Nanobody variants against a putative bacterial pterin-4-alpha-carbinolamine dehydratase

Target, a putative pterin-4-alpha-carbinolamine dehydratase: MVNYETQVCTACRADAPRATQTQIEDFLHEYPNWELLESEGIPQLVRGYTFKNYAEALKFTNLVADLSEREGHHPAILLEWGKVRVSWWTHKIRGLHENDFIMSAKTDQLYNP

Starting binder, a 122-residue nanobody: QVQLQESGGGLVQAGGSLRLSCTTSGFTSDIVRLSWFRQAPGEEREFVGAIGWRANLAYYADSVKGRFTISRDNAKNTFYLQMNSLKTEDTAVYYCAARDIFSTSADSYDYWGQGTQVTVSS

In silico complex, binder last:
Amino acid sequence: MVNYETQVCTACRADAPRATQTQIEDFLHEYPNWELLESEGIPQLVRGYTFKNYAEALKFTNLVADLSEREGHHPAILLEWGKVRVSWWTHKIRGLHENDFIMSAKTDQLYNP
Amino acid sequence: QVQLQESGGGLVQAGGSLRLSCTTSGFTSDIVRLSWFRQAPGEEREFVGAIGWRANLAYYADSVKGRFTISRDNAKNTFYLQMNSLKTEDTAVYYCAARDIFSTSADSYDYWGQGTQVTVSS
């Protein structure tokens, strides 16, 4: 059993192999609120979070941004009234890397502060 | 307005094949997963399989693995359930459903079709 939420991101070389389909399926089995989506040929892990209002959604957005800066790995964040959508992928490889599993798991921990 | 409509149900002999269609309209970028469910009389609704709307990753219930295949045709706004090697226990009303990324549970589906009857005779 892999505890992604306790790991830290590592540097990713541009020639690093992308996560395998098996690794992605194993992650989604353990973290079923995340979805595998594709945008412009790039696979991404995406989750939508709901909140009572814009202020609580903004607070969560800032927590995700702070986490991203500490780990040196950055997501797309879409903030709307009462809703935040977070998308993880590794830009250098235009796909998924173990860092994306780590950050997805850590993002979940922020939702239940 | 999000709508789903199933078609292609009918009567088929055991061992035969049938393809169901789910025609979709009004989807937003928030719709992320399309699924097939089925319900036999007196039974709870059962998951059959799913495909990500923007990804080609499909997965299936154990009871149908190797026999059923989900595919989609984005140009026709339609996704399909190809059912092969049908068994009498596959008899059910089949539903297509769609999940919004903001649903509160991974198992929650926000939009449903009306269902199509599949009857497998021995």

The site lay mainly on the target's strands, at Glu35 to Glu38, Val46 to Thr50 and Lys83 to Arg85, bordered by a loop carrying Pro32 and Asn33 and a helical stretch carrying Gln21, Glu25 and Leu28. Residues are numbered sequentially along each chain, not by an antibody scheme. All structures and outcomes here were computed, and none was checked by experiment. Each candidate was built on and compared with the working design, meaning the best so far.

Tyrosine in place of Arg99, in the binder's CDR3, was predicted to weaken binding greatly. The arginine had formed a salt bridge with target Glu35, which a neutral aromatic ring cannot reproduce, and the candidate could not be placed reliably on the target.

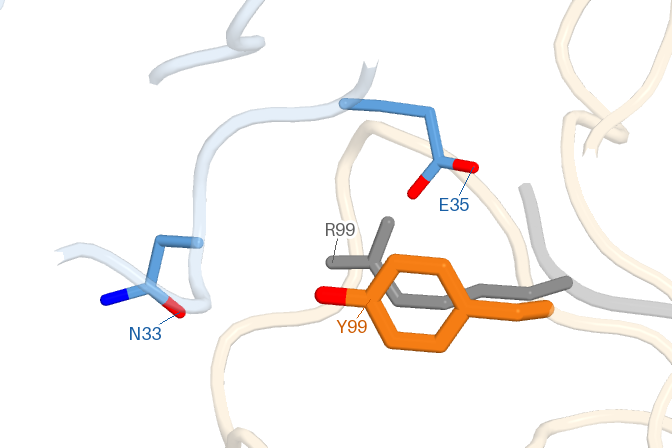
Tyrosine (orange) in place of binder Arg99 (gray), with target Asn33 and Glu35 (blue). In every panel, a dashed line is a polar contact in that particular model; the text counts only contacts that most of the models share.

With asparagine in place of Arg99, the modelled binder ended up binding far worse. Its pose was again uncertain. Asparagine can donate hydrogen bonds but is short and uncharged, so pairing with target Glu35 probably required reach, positive charge or both.

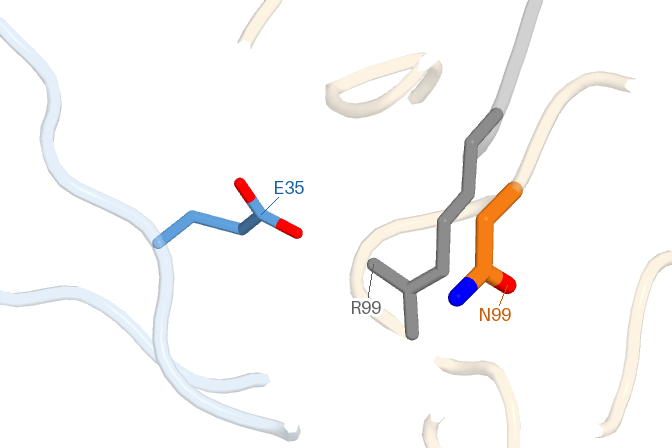
Asparagine in place of binder Arg99, with target Glu35.

The candidate with tyrosine in place of Phe102, in CDR3, had about the same predicted affinity as the working design. The ring still lay against target Gly48, Thr50 and Lys83, though no longer Val84, and binder Asp30 gained a salt bridge to target Lys83. This surface apparently accepted either ring, and phenylalanine stayed.

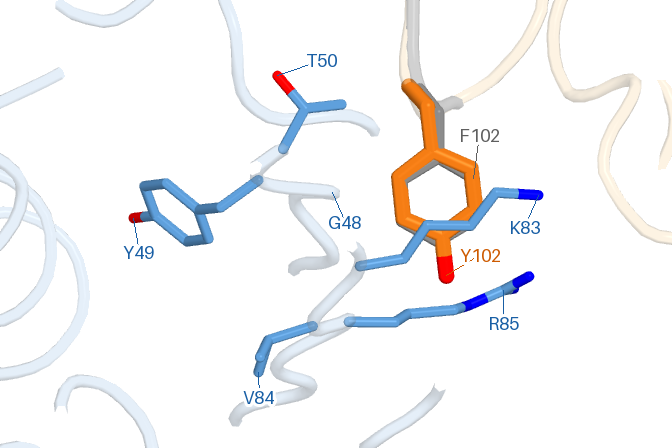
Tyrosine in place of binder Phe102, with target Gly48 to Thr50 and Lys83 to Arg85.

Proline in place of Arg33, in CDR1, severely compromised predicted affinity. Like binder Arg99, this arginine had made a salt bridge to target Glu35, and no dependable pose emerged without it. Proline both removes the charge and constrains the backbone, and either could have mattered.

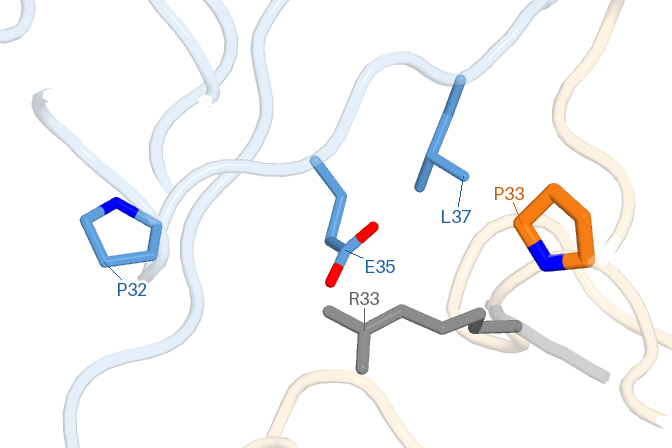
Proline in place of binder Arg33, with target Pro32, Glu35 and Leu37.

The prediction for serine in place of Arg33, together with threonine in place of Leu57 in CDR2, was greatly impaired binding. The substitutions removed an arginine paired with target Glu35 and shortened a side chain that had rested on target Gln21 and Leu36. The resulting pose was unreliable, and the two effects could not be separated.

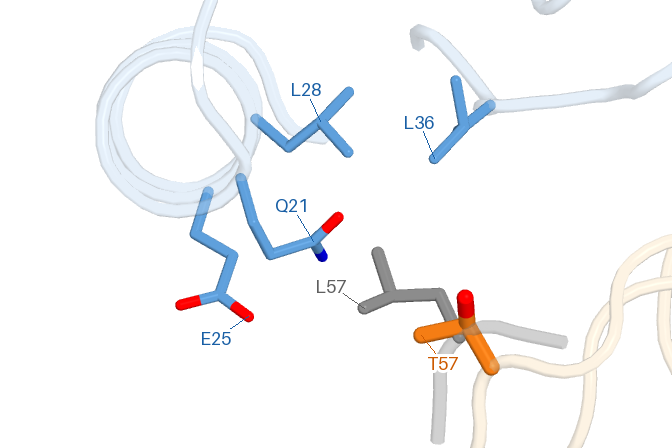
Threonine in place of binder Leu57, with target Gln21, Glu25, Leu28 and Leu36.

Glutamine in place of Arg54, in CDR2, left predicted binding essentially unchanged. Both residues only grazed target Glu38, suggesting that this arginine's charge contributed little despite the nearby acid. The starting sequence remained the working design.

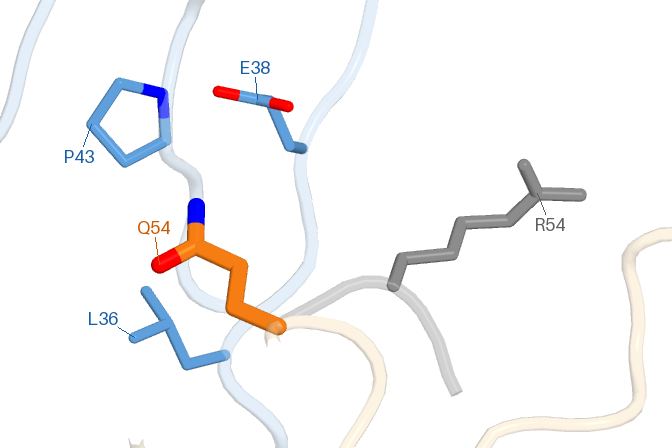
Glutamine in place of binder Arg54, with the old binder laid onto the new pose beside target Leu36, Glu38 and Pro43.

With alanine in place of Asp30 and glutamate in place of Arg33, both in CDR1, the binder was expected to bind far worse. Binder Asp30 had only brushed target Arg85, whereas Arg33 had been paired with target Glu35. Setting one acid against another was a plausible cause, but neither substitution was tried alone and the candidate had no trustworthy pose.

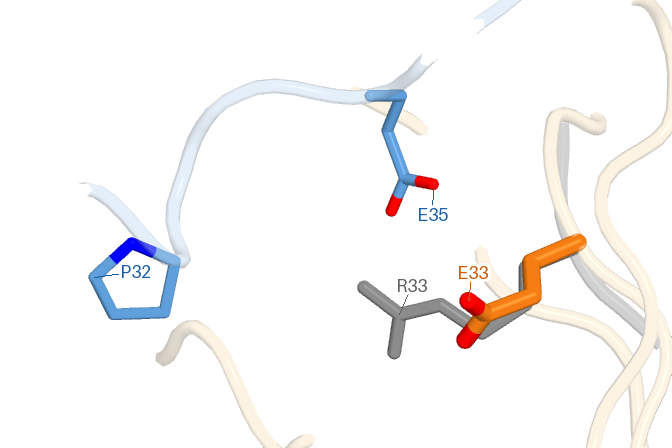
Glutamate in place of binder Arg33, with the variant laid onto the earlier design's pose beside target Pro32 and Glu35.

Predicted affinity was higher with tryptophan in place of Ser29, in CDR1. The serine had made a backbone hydrogen bond to target Arg85, while tryptophan lay against both Arg85 and Leu78 of the target. A broad indole ring suits the flat end of an arginine and the nonpolar surface of a leucine, which may explain the gain. Binder Arg54 also acquired a backbone-to-backbone hydrogen bond with target Glu38. This candidate became the working design.

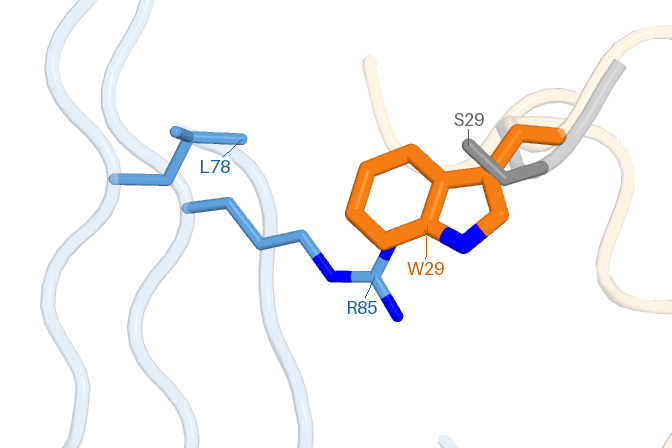
Tryptophan in place of binder Ser29, with target Leu78 and Arg85.

Valine in place of binder Arg54 compromised computed affinity. Valine settled against target Leu36 and Leu37, but the backbone bond with Glu38 disappeared. Elsewhere, binder Trp29 gained a backbone hydrogen bond to target Arg85, and binder Arg33 lost its packing against target Glu35. Valine branches close to the backbone and may have fitted this loop poorly, so arginine stayed.

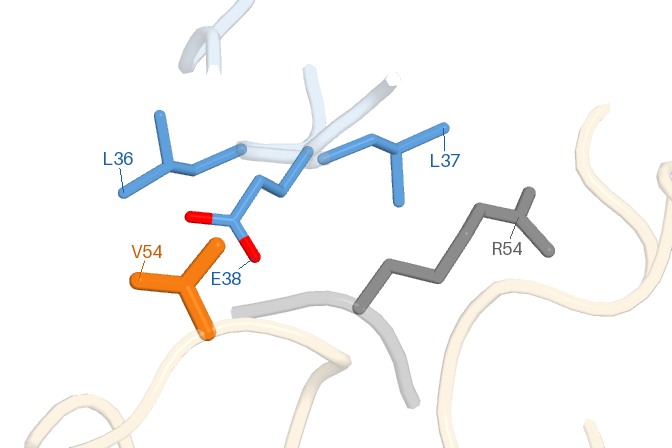
Valine in place of binder Arg54, with the old binder laid onto the new pose beside target Leu36, Leu37 and Glu38.

For tyrosine in place of Gly52, in CDR2, the model indicated improved binding. Glycine had made no consistent contact, whereas the ring reached target Leu28, Glu35 and Leu36, probably filling a vacant, partly hydrophobic space. Binder Arg33 gained a hydrogen bond to the backbone of target Pro32, and binder Leu57 and Ile101 picked up target Gln21 and Arg85, respectively. In exchange, binder Val32, Ile101 and Phe102 lost their respective contacts with target Leu37, Glu35 and Val84. The tyrosine was carried forward.

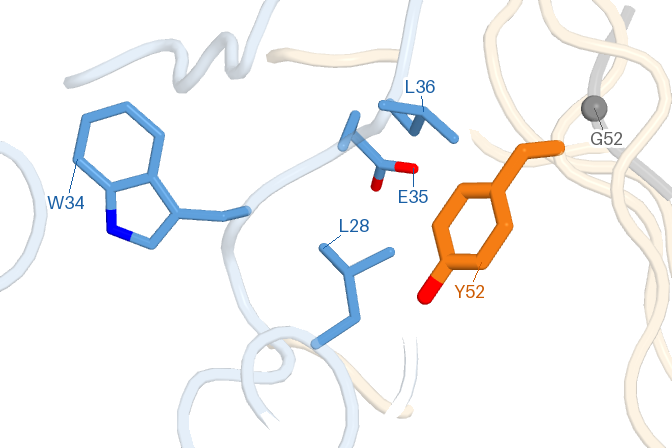
Tyrosine in place of binder Gly52, with target Leu28, Trp34, Glu35 and Leu36.

Arginine in place of Trp53 in CDR2, combined with asparagine in place of Asp107 in CDR3, strengthened predicted binding. Position 53 made no lasting contact before or after, and position 107 went from none to grazing target Pro32. Binder Trp29 and Phe102 gained target Leu37 and Tyr49, respectively, while binder Ala55 and Leu57 lost target Leu37 and Gln21. These shifts did not clearly explain the gain, and neither substitution could be credited alone. Both entered the working design.

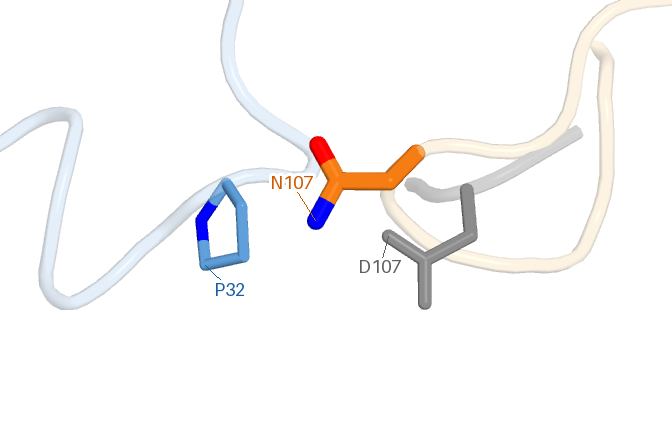
Asparagine in place of binder Asp107, with target Pro32.

With aspartate in place of Ser105, in CDR3, the modelled binder bound about as well as before. Either side chain only skimmed target Asn33, so the added charge seemingly had little to act on. Serine was kept.

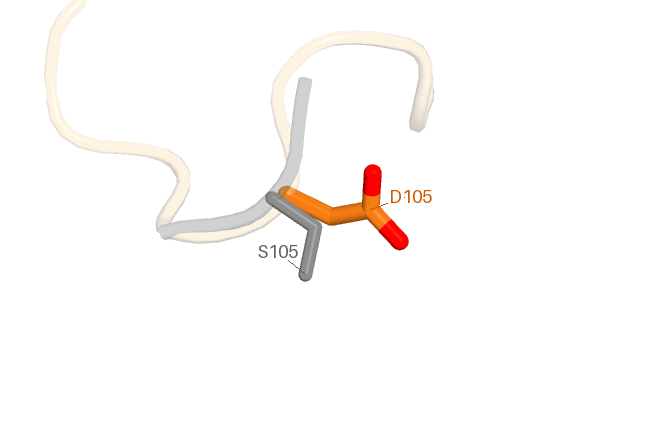
Aspartate in place of binder Ser105, with no target residue close enough to be drawn.

The candidate with glycine in place of binder Arg54 had lower predicted affinity than the working design. The backbone bond with target Glu38 survived, but both position 54 and binder Trp29 lost contact with target Leu37. A new salt bridge from binder Asp30 to target Arg85 and renewed contact between binder Leu57 and target Gln21 did not compensate. Reduced cover of target Leu37, or a more flexible loop, may have been responsible.

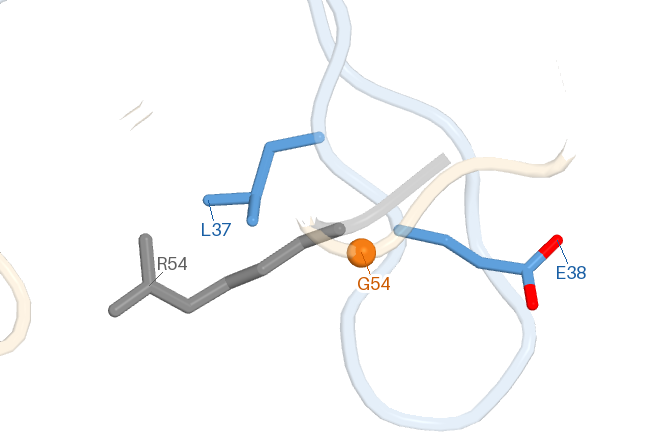
Glycine in place of binder Arg54, with target Leu37 and Glu38.

Aspartate in place of binder Arg99 sharply reduced expected affinity. In the working design, the arginine hydrogen-bonded to target Asn33 as well as pairing with Glu35. The short, acidic replacement would presumably repel that glutamate, and no convincing pose was found.

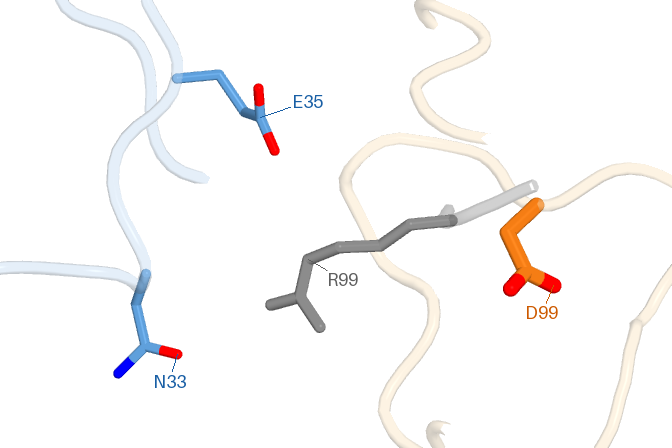
Aspartate in place of binder Arg99, with target Asn33 and Glu35.

The computed result for glutamine in place of binder Ser105 was essentially unaltered binding. Despite its length, glutamine made the same marginal contact with target Asn33, consistent with a position on the rim of the interface. It was not adopted.

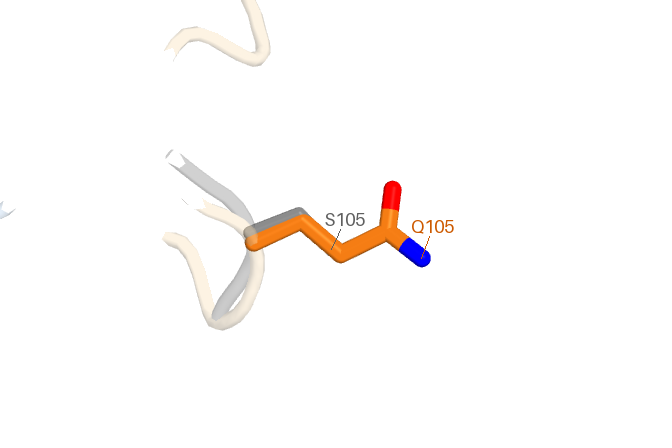
Glutamine in place of binder Ser105, with no target residue near enough to be shown.

Glycine in place of Ala106, in CDR3, left predicted binding about the same. Removing the methyl group cost the contact with target Pro32 but preserved the backbone hydrogen bond to target Asn33, so the methyl appeared dispensable.

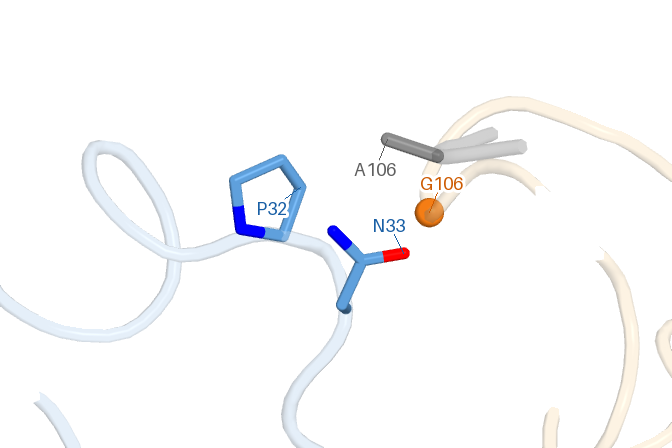
Glycine in place of binder Ala106, with target Pro32 and Asn33.

As for valine in place of Ala106, the binder was predicted to bind about as well as before. Valine lay against target Pro32 and Asn33 without the backbone hydrogen bond, perhaps trading one modest interaction for another. Alanine remained.

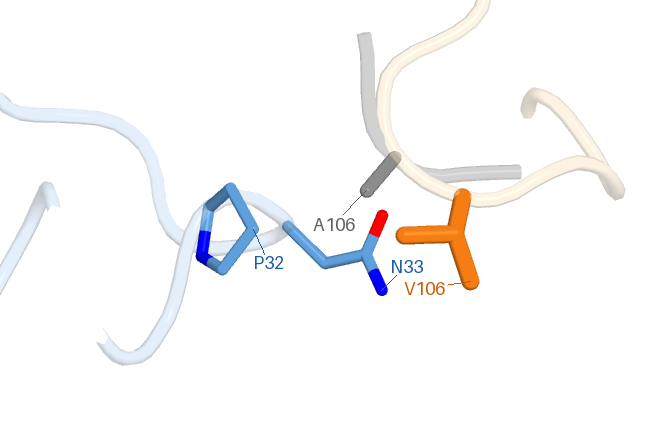
Valine in place of binder Ala106, with target Pro32 and Asn33.

With tryptophan in place of binder Arg54, modelled affinity roughly matched that of the working design. Tryptophan kept both the packing against target Leu37 and the backbone bond with Glu38, although binder Phe102 lost target Tyr49. A large neutral residue could apparently do this arginine's job, but it offered no advantage and was not kept.

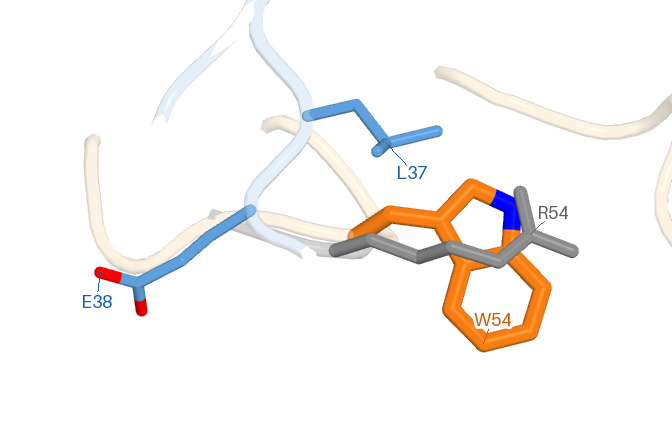
Tryptophan in place of binder Arg54, with target Leu37 and Glu38.

The best design overall carried tryptophan in place of Ser29, tyrosine in place of Gly52, arginine in place of Trp53 and asparagine in place of Asp107. It was predicted to bind far better than the start, with a confidently modelled interface.

Final binder: QVQLQESGGGLVQAGGSLRLSCTTSGFTWDIVRLSWFRQAPGEEREFVGAIYRRANLAYYADSVKGRFTISRDNAKNTFYLQMNSLKTEDTAVYYCAARDIFSTSANSYDYWGQGTQVTVSS

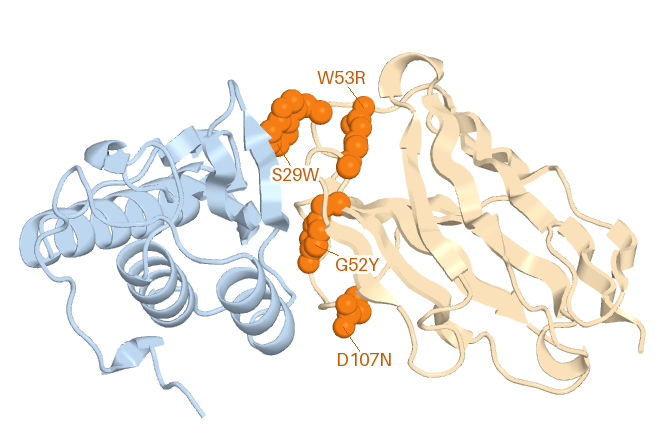
The whole final complex, with the target in pale blue, the binder in pale orange and the side chains that differ from the start as orange spheres.

The predictions favored a binder that met target Glu35 with arginines at both 33 and 99, and surrounded those salt bridges with aromatic packing. In the final model, binder Trp29 covered target Leu37 and Arg85, binder Tyr52 met target Leu28, Glu35 and Leu36, and binder Phe102, where tyrosine had also served, lay across target Gly48 to Thr50 and Lys83. Binder Val32, Ala55, Leu57 and Ile101 added nonpolar contact, though none was varied alone. Binder Arg53 and Asn107 were supported only as a pair.

At binder position 54, the predictions favored a longer side chain regardless of charge, with arginine, glutamine and tryptophan faring alike where compared. Positions 105 and 106 tolerated the substitutions tried but gained nothing from them. The changes to avoid were valine or glycine at 54 and, above all, replacement of binder Arg33 or Arg99, since every candidate lacking either was predicted to bind far worse.